# Substitutions in a minibinder against Orientia uL5

The target is uL5, a protein of the large ribosomal subunit from the bacterium Orientia. The site spans several helices and adjoining loops, where nonpolar side chains lie among charged ones. The binder is a 65-residue minibinder with two helices.

Target sequence: MALSFEELSFKEIKEKERQELQKKFGYSNNHQTPRIKKIVVTMCVGDAVVDSKIIYYVKKCMAMITGQEPGLIKAKKSIAAFKLRKGMPIACKVTLRKKRAEDFIRRLVFEVFPRIKDFKGFSIKSFDREGNFSFGIKDIRVFIEIEDEQKKKDVIDKEIGIGIHIHTSTKSLLKAKALLKMRDIPFYD

Starting binder sequence: SEKYTKEDLREFIESGKDNLEYAKNYLKALKKSNAKDREHLIKYTEGREKRLKALIKEFEEELAQ

A model of the two together, with the target as the first chain:
């Protein structure tokens, strides 16, 4: 009897997770080497002034993309020209650590980057002096979860972007680049 | 001038090999699937596998020095 695609796919994914756990436990004896400390993911909504429902859709998208409930960022001042009131949610943010951060990188590299049109990779200039690496994706529809969700509801026809900030444990550009290259983050320089 | 320590090289090589194995399993799953963008993802992942193998080899050679 041939296994269904879903059964076979789940078996392979589960086997991969088991292998990763074995390797992680086997490698956790040296904390001085470069590592990923955290990934901060942000989504800002300038259009919250025009349609306040957008921020709650963005929050839902962030939760789907990261697998973690985001915190809301609220306006600190009222700006009448933009109909923006103090305390209005204007963005959302999530901080991913440990396994969730590693899983997110793998989703980016294997599922998202191939779907970005004309993507050539990143420059080392995207690193800051602290060894942190930041970039944006202009349209979150490159995440399959979001594409499927919009297909069902047709909620937003506006391009929504996402900011991704990878914090590393090293200030050495050489080591930080190698850390990300071995996770298949592409660099063109 | 900064250089990789031998321990850095070992960690980078292990991370790369772990990710290479993930890529191989992902590729197997793609080939058996009806995933959206299947053919594009297969081609993309095969290219990544080749580049990652080359990078691992480069670091292994540096470690051996």
């Amino acid at each position: 009897m041939a296994l269904s695609f879903e059964e076979l796919s789940f078996k392979e994914i589960k086997e991969k997770e088991r292998q990763e756990l074995q390797k992680k436990f086997g490698y956790s004896n040296n904390h001085q080497t470069p590592r990923i400390k955290k990934i901060v993911v942000t989504m800002c909504v300038g259009d919250a002034v025009v349609d306040s429902k957008i921020i709650y859709y963005v929050k839902k998208c962030m939760a789907m993309i990261t697998g973690q409930e985001p915190g809301l960022i609220k306006a600190k001042k009222s700006i009448a020209a933009f109909k923006l009131r103090k305390g209005m949610p204007i963005a959302c943010k999530v901080t991913l650590r440990k396994k969730r951060a590693e899983d997110f990188i793998r989703r980016l590299v294997f599922e998202v980057f191939p779907r970005i049109k004309d993507f050539k990779g990143f420059s080392i200039k995207s690193f800051d002096r602290e060894g942190n690496f930041s970039f944006g994706i202009k349209d979150i529809r490159v995440f399959i979860e979001i594409e499927d969700e919009q297909k069902k509801k047709d909620v937003i026809d506006k391009e929504i972007g996402i900011g991704i900030h990878i914090h590393t444990s090293t200030k050495s550009l050489l080591k930080a680049k190698a850390l990300l290259k071995m996770r298949d983050i592409p660099f063109y320089d | 001038s900064e250089k990789y320590t031998k321990e850095d090289l070992r960690e980078f090589i292990e991370s790369g090999k772990d990710n290479l194995e993930y890529a191989k399993n992902y590729l197997k799953a793609l080939k058996k699937s009806n995933a959206k963008d299947r053919e594009h993802l297969i081609k993309y992942t095969e290219g990544r596998e080749k580049r990652l193998k080359a990078l691992i080899k480069e670091f292994e050679e540096e470690l051996a020095q």

All structures here are predicted, and every effect on binding is judged from a calculation on the modelled interface, with nothing measured. Each round compares a variant with the current lead, which at first is the starting design.

## Round 1: A23L

Q: Binder A23, in the first helix, rests against target F110. How does leucine fare here?

A: It is strongly disfavored by the calculation, so alanine stays. L23 still touches target F110, but binder D18 and K36 lose their salt bridges to target R106 and E147, and binder H40 stops packing against target P114. The larger side chain probably fits poorly and disturbs the wider interface.

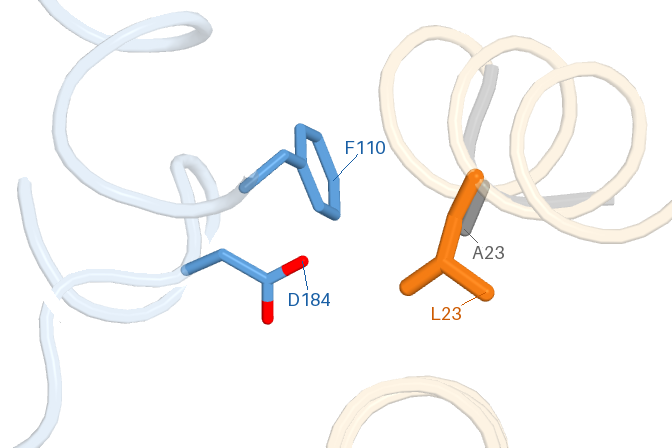
Binder A23L with target F110 and D184, showing the old side chain in gray, the new one in orange and target residues in blue. In every panel, a dashed line is a polar contact in that particular model; the text follows the consensus of the predictions, so the two can differ.

## Round 2: S15K

Q: Binder S15, in the first helix, only grazes target M182 and R183. What does lysine do?

A: The calculation shows no real preference, and serine remains. K15 forms a salt bridge with target E102 and lies against target R183, while binder F12 loses contact with target K175. Repulsion from the nearby target R106 and R183 may offset the new charge pair.

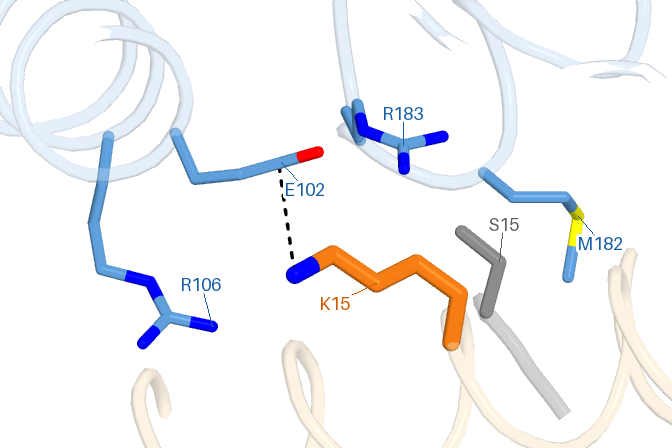
Binder S15K with target E102, R106, M182 and R183.

## Round 3: D8T

Q: Binder D8, early in the first helix, lies against target K175 and forms a salt bridge with it. What follows from a change to threonine?

A: The calculation heavily disfavors it, and D8 is kept. T8 touches target P34 instead of K175. Binder E7, F12 and D18 also lose their respective contacts with target T33, K175 and R106. A neutral side chain cannot supply the salt bridge, which likely anchors this end of the helix.

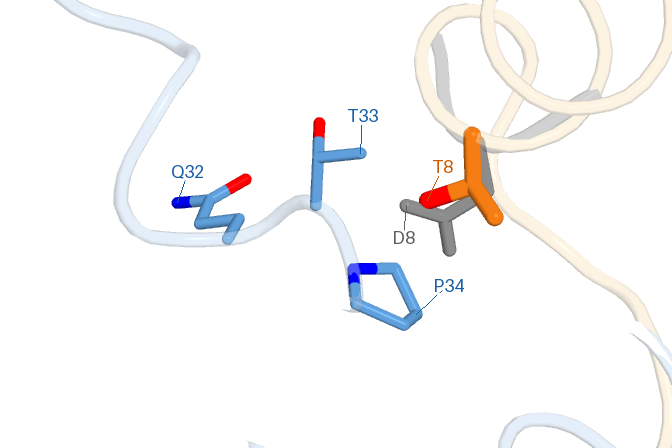
Binder D8T with target Q32, T33 and P34, the earlier binder overlaid on the variant's pose.

## Round 4: D8W

Q: Suppose binder D8, the partner of target K175, becomes tryptophan. How does that compare?

A: This variant is disfavored by a wide margin and set aside. W8 meets target M182, and the binder shifts, losing the hydrogen bond from its E2 to target S172 and the contacts of its Y4 and E7 with target K175 and T33. Nonpolar bulk apparently cannot replace the negative charge.

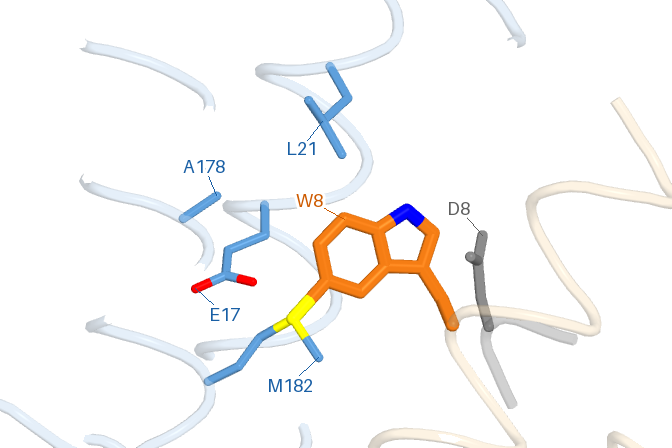
Binder D8W with target E17, L21, A178 and M182, the earlier binder overlaid on the variant's pose.

## Round 5: E21S

Q: Binder E21, in the first helix, has no consistent contact with the target. Does serine make a difference?

A: The result is essentially level, and the current lead stands. S21 has no consistent partner either, which suggests that the glutamate's charge contributes little to the interface.

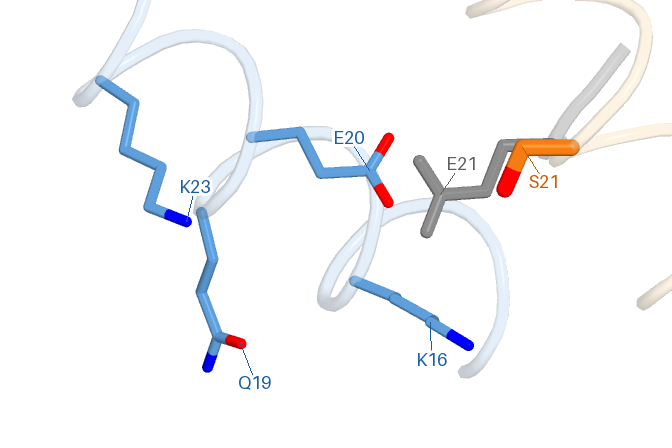
Binder E21S with target K16, Q19, E20 and K23.

## Round 6: S15F

Q: What if binder S15, lightly brushing target M182 and R183, becomes phenylalanine?

A: The calculation neither favors nor disfavors it, so S15 stays. The ring lies against target R183 and binder R51 gains a salt bridge to target D184, but binder F12 loses contact with target K175. These changes may cancel, or each may matter little.

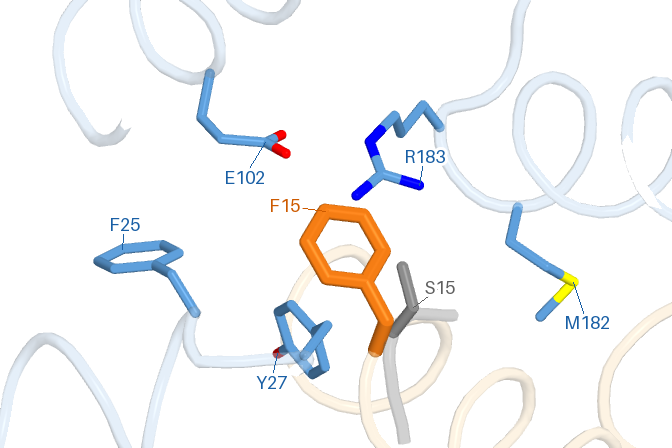
Binder S15F with target F25, Y27, E102, M182 and R183.

## Round 7: E7K

Q: Binder E7, in the first helix, sits against target T33. What does reversing its charge do?

A: Little changes in the calculation, and glutamate is retained. K7 only skims target T33. Neither the negative charge nor that contact seems important at this position.

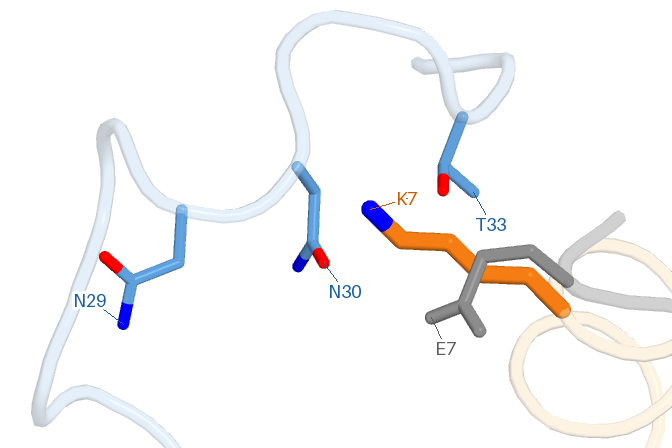
Binder E7K with target N29, N30 and T33.

## Round 8: A29K

Q: Binder A29, late in the first helix, has no regular partner on the target. How is lysine received?

A: It comes out about even and is not carried forward. K29 likewise finds no lasting contact. The salt bridge from binder D18 to target R106 disappears, suggesting that this pair alone carries little weight.

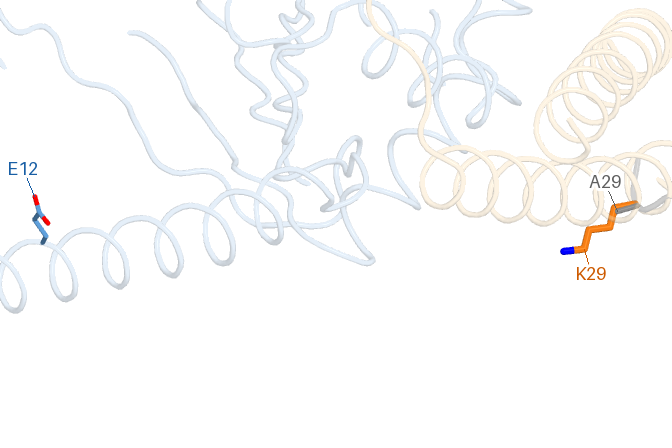
Binder A29K with target E12.

## Round 9: E21D

Q: Aspartate keeps the charge of binder E21, which makes no stable target contact, on a shorter side chain. What is the effect?

A: The calculation rates the two about equally, leaving E21 in place. D21 also makes no stable contact, so the shortening probably removes nothing the interface uses.

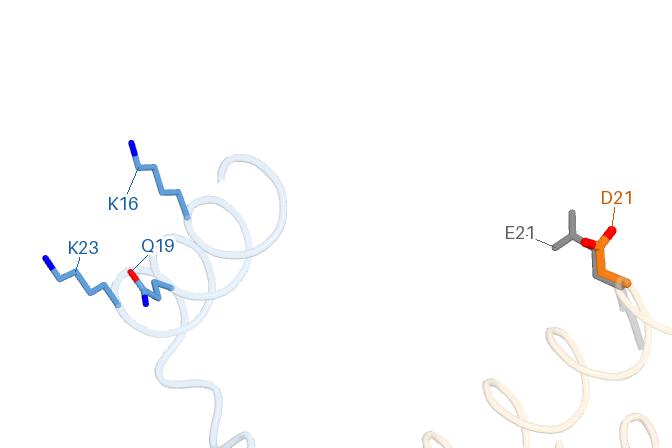
Binder E21D with target K16, Q19 and K23.

## Round 10: E21R

Q: How does a long, positive arginine compare with binder E21, which has no settled target partner?

A: The outcome is again neutral, and the current lead is unchanged. R21 does not engage the target consistently. With neutral, negative and positive replacements faring alike, this position appears to have little say in predicted binding.

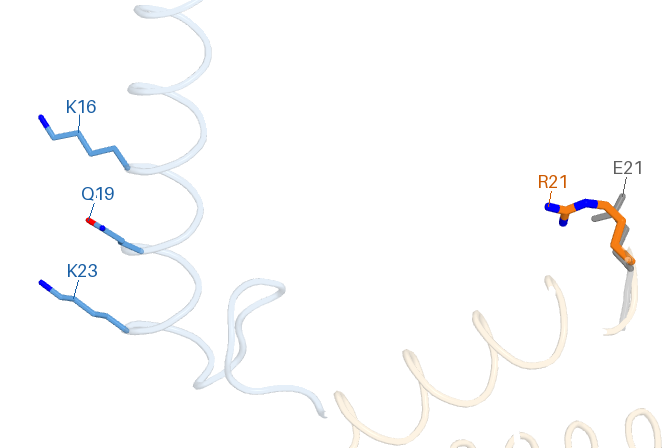
Binder E21R with target K16, Q19 and K23.

## Round 11: F59V

Q: Binder F59, late in the second helix, presses against target A178 and M182. What happens with valine?

A: Valine is disfavored by the calculation, so F59 stays. V59 makes no lasting target contact, and the binder changes position. Binder E2 loses its hydrogen bond to target S172, and binder F12 parts from target K175. Although nonpolar, valine is probably too short to reach the surface the ring covers.

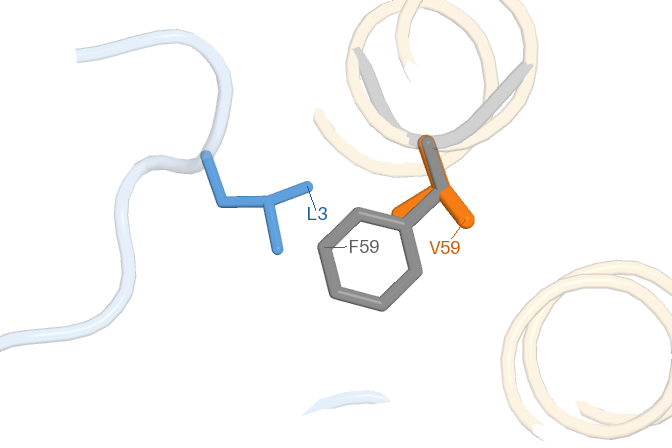
Binder F59V with target L3, the earlier binder overlaid on the variant's pose.

## Round 12: D8E

Q: Binder D8 pairs with target K175. What comes of lengthening it by one methylene group to glutamate?

A: The calculation favors this substitution, and the variant becomes the current lead. E8 keeps both the salt bridge and the packing with target K175, while also touching target T33 and P34. Set beside threonine and tryptophan, this suggests that the charge is the main requirement and that extra reach adds useful contact with the target loop.

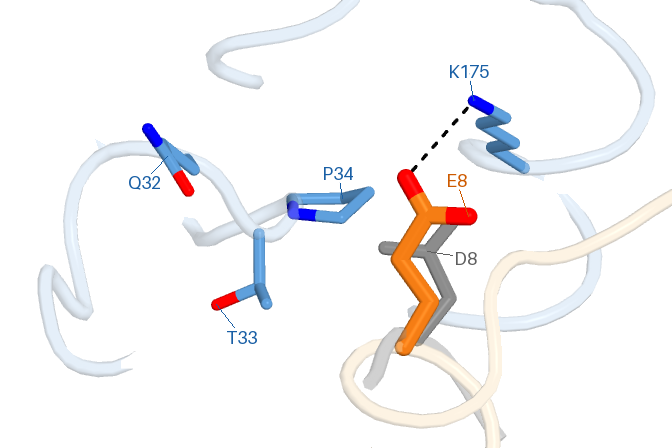
Binder D8E with target Q32, T33, P34 and K175.

## Round 13: Y44W

Q: In the current lead, now carrying D8E, binder Y44 in the second helix leans on target P114. How does tryptophan compare?

A: Tryptophan is favored by the calculation, making D8E+Y44W the current lead. W44 contacts target F113, P114 and F119 and forms a hydrogen bond to the backbone of target V109. The broader ring likely covers this nonpolar patch more fully while placing its NH near a backbone carbonyl.

Elsewhere, binder Y26 and L52 gain contact with target E111 and D184, respectively. Binder Y26 gives up its hydrogen bond to the target F110 backbone, and binder D37 its salt bridge to target R115.

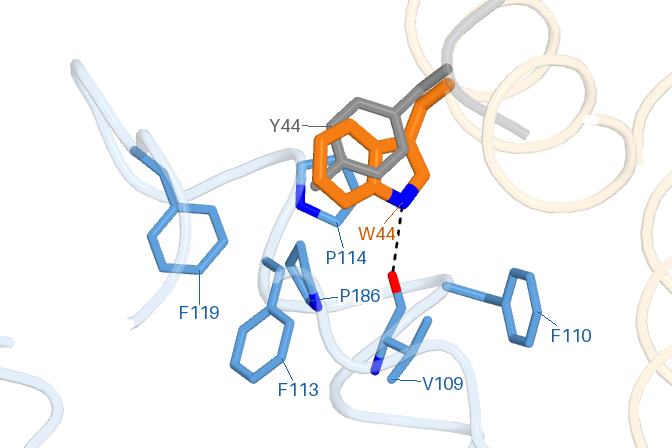
Binder Y44W with target V109, F110, F113, P114, F119 and P186.

## Round 14: E7W

Q: With D8E+Y44W in place, binder E7 still touches target T33. What does tryptophan do here?

A: The calculation is indifferent, and E7 remains. W7 reaches target Y27 as well as T33, but the added contact brings no clear benefit. As with lysine, the result suggests a tolerant position.

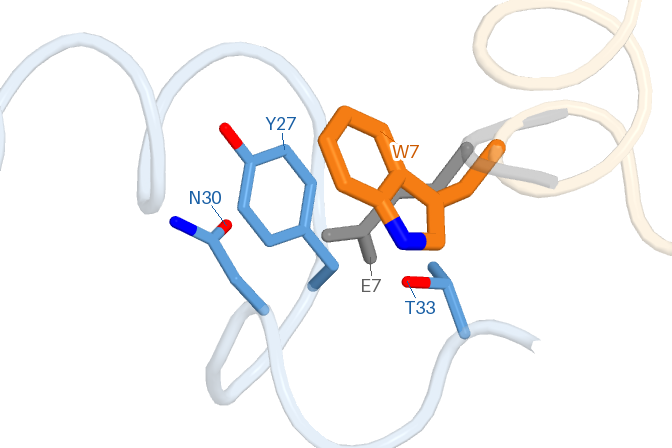
Binder E7W with target Y27, N30 and T33.

## Round 15: G16P

Q: Binder G16, within the first helix, makes only glancing contact with target M182. How does proline fare?

A: It is sharply disfavored by the calculation, and glycine is kept. P16 sits against target M182, while binder N19 loses its hydrogen bond to that residue's backbone and its contact with target R183. Binder W44 also loses its hydrogen bond to target V109.

New contacts from binder N19, D37 and R48 to target F110, R115 and V109, respectively, do not compensate. Proline lacks the backbone NH that a helix uses for hydrogen bonding, so it may distort the helix, crowd the target, or both.

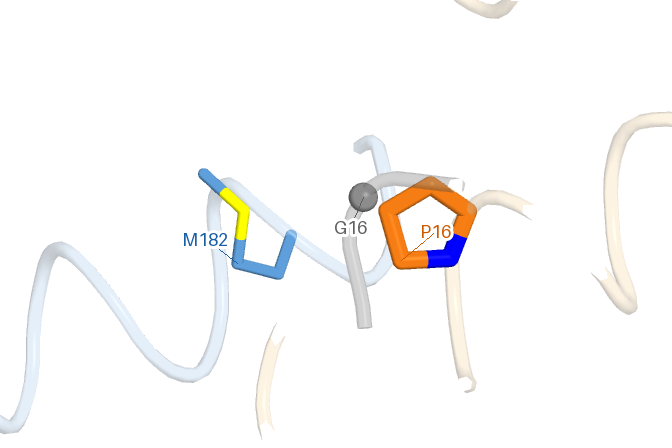
Binder G16P with target M182.

## The resulting design: D8E+Y44W

The best design in the series is D8E+Y44W. The calculation strongly favors it over the starting design, and its interface is predicted with confidence.

Final binder sequence: SEKYTKEELREFIESGKDNLEYAKNYLKALKKSNAKDREHLIKWTEGREKRLKALIKEFEEELAQ

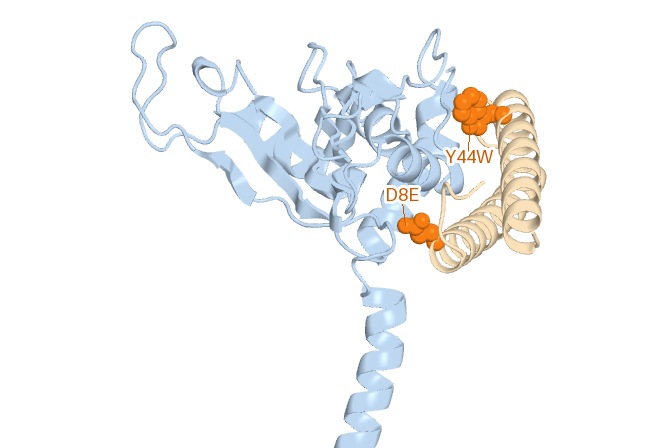
The whole final complex, with the target in pale blue, the binder in pale orange and the D8E+Y44W side chains as orange spheres.

## What this target wants from a binder

The predictions favor an acidic side chain at binder position 8 to pair with target K175, preferably glutamate, which also reaches target T33 and P34. They favor large aromatic rings on the second helix: tryptophan at 44 against target F113, P114 and F119, and phenylalanine at 59 against target A178 and M182. Small residues are preferred at binder positions 23 and 16, with alanine facing target F110 and glycine facing target M182, although only one alternative is tested at each.

In the model, binder Y4, F12, Y22, Y26 and L55 supply further packing, binder N19 hydrogen-bonds to target R106 and M182, and binder R48 pairs with target D184. No substitution tests these positions. Binder positions 7, 15, 21 and 29 accept the replacements tried with little predicted effect, even when new contacts form.

The predictions argue against removing the charge at binder position 8, shrinking the ring at 59 to valine, adding bulk at 23, or putting proline into the helix at 16.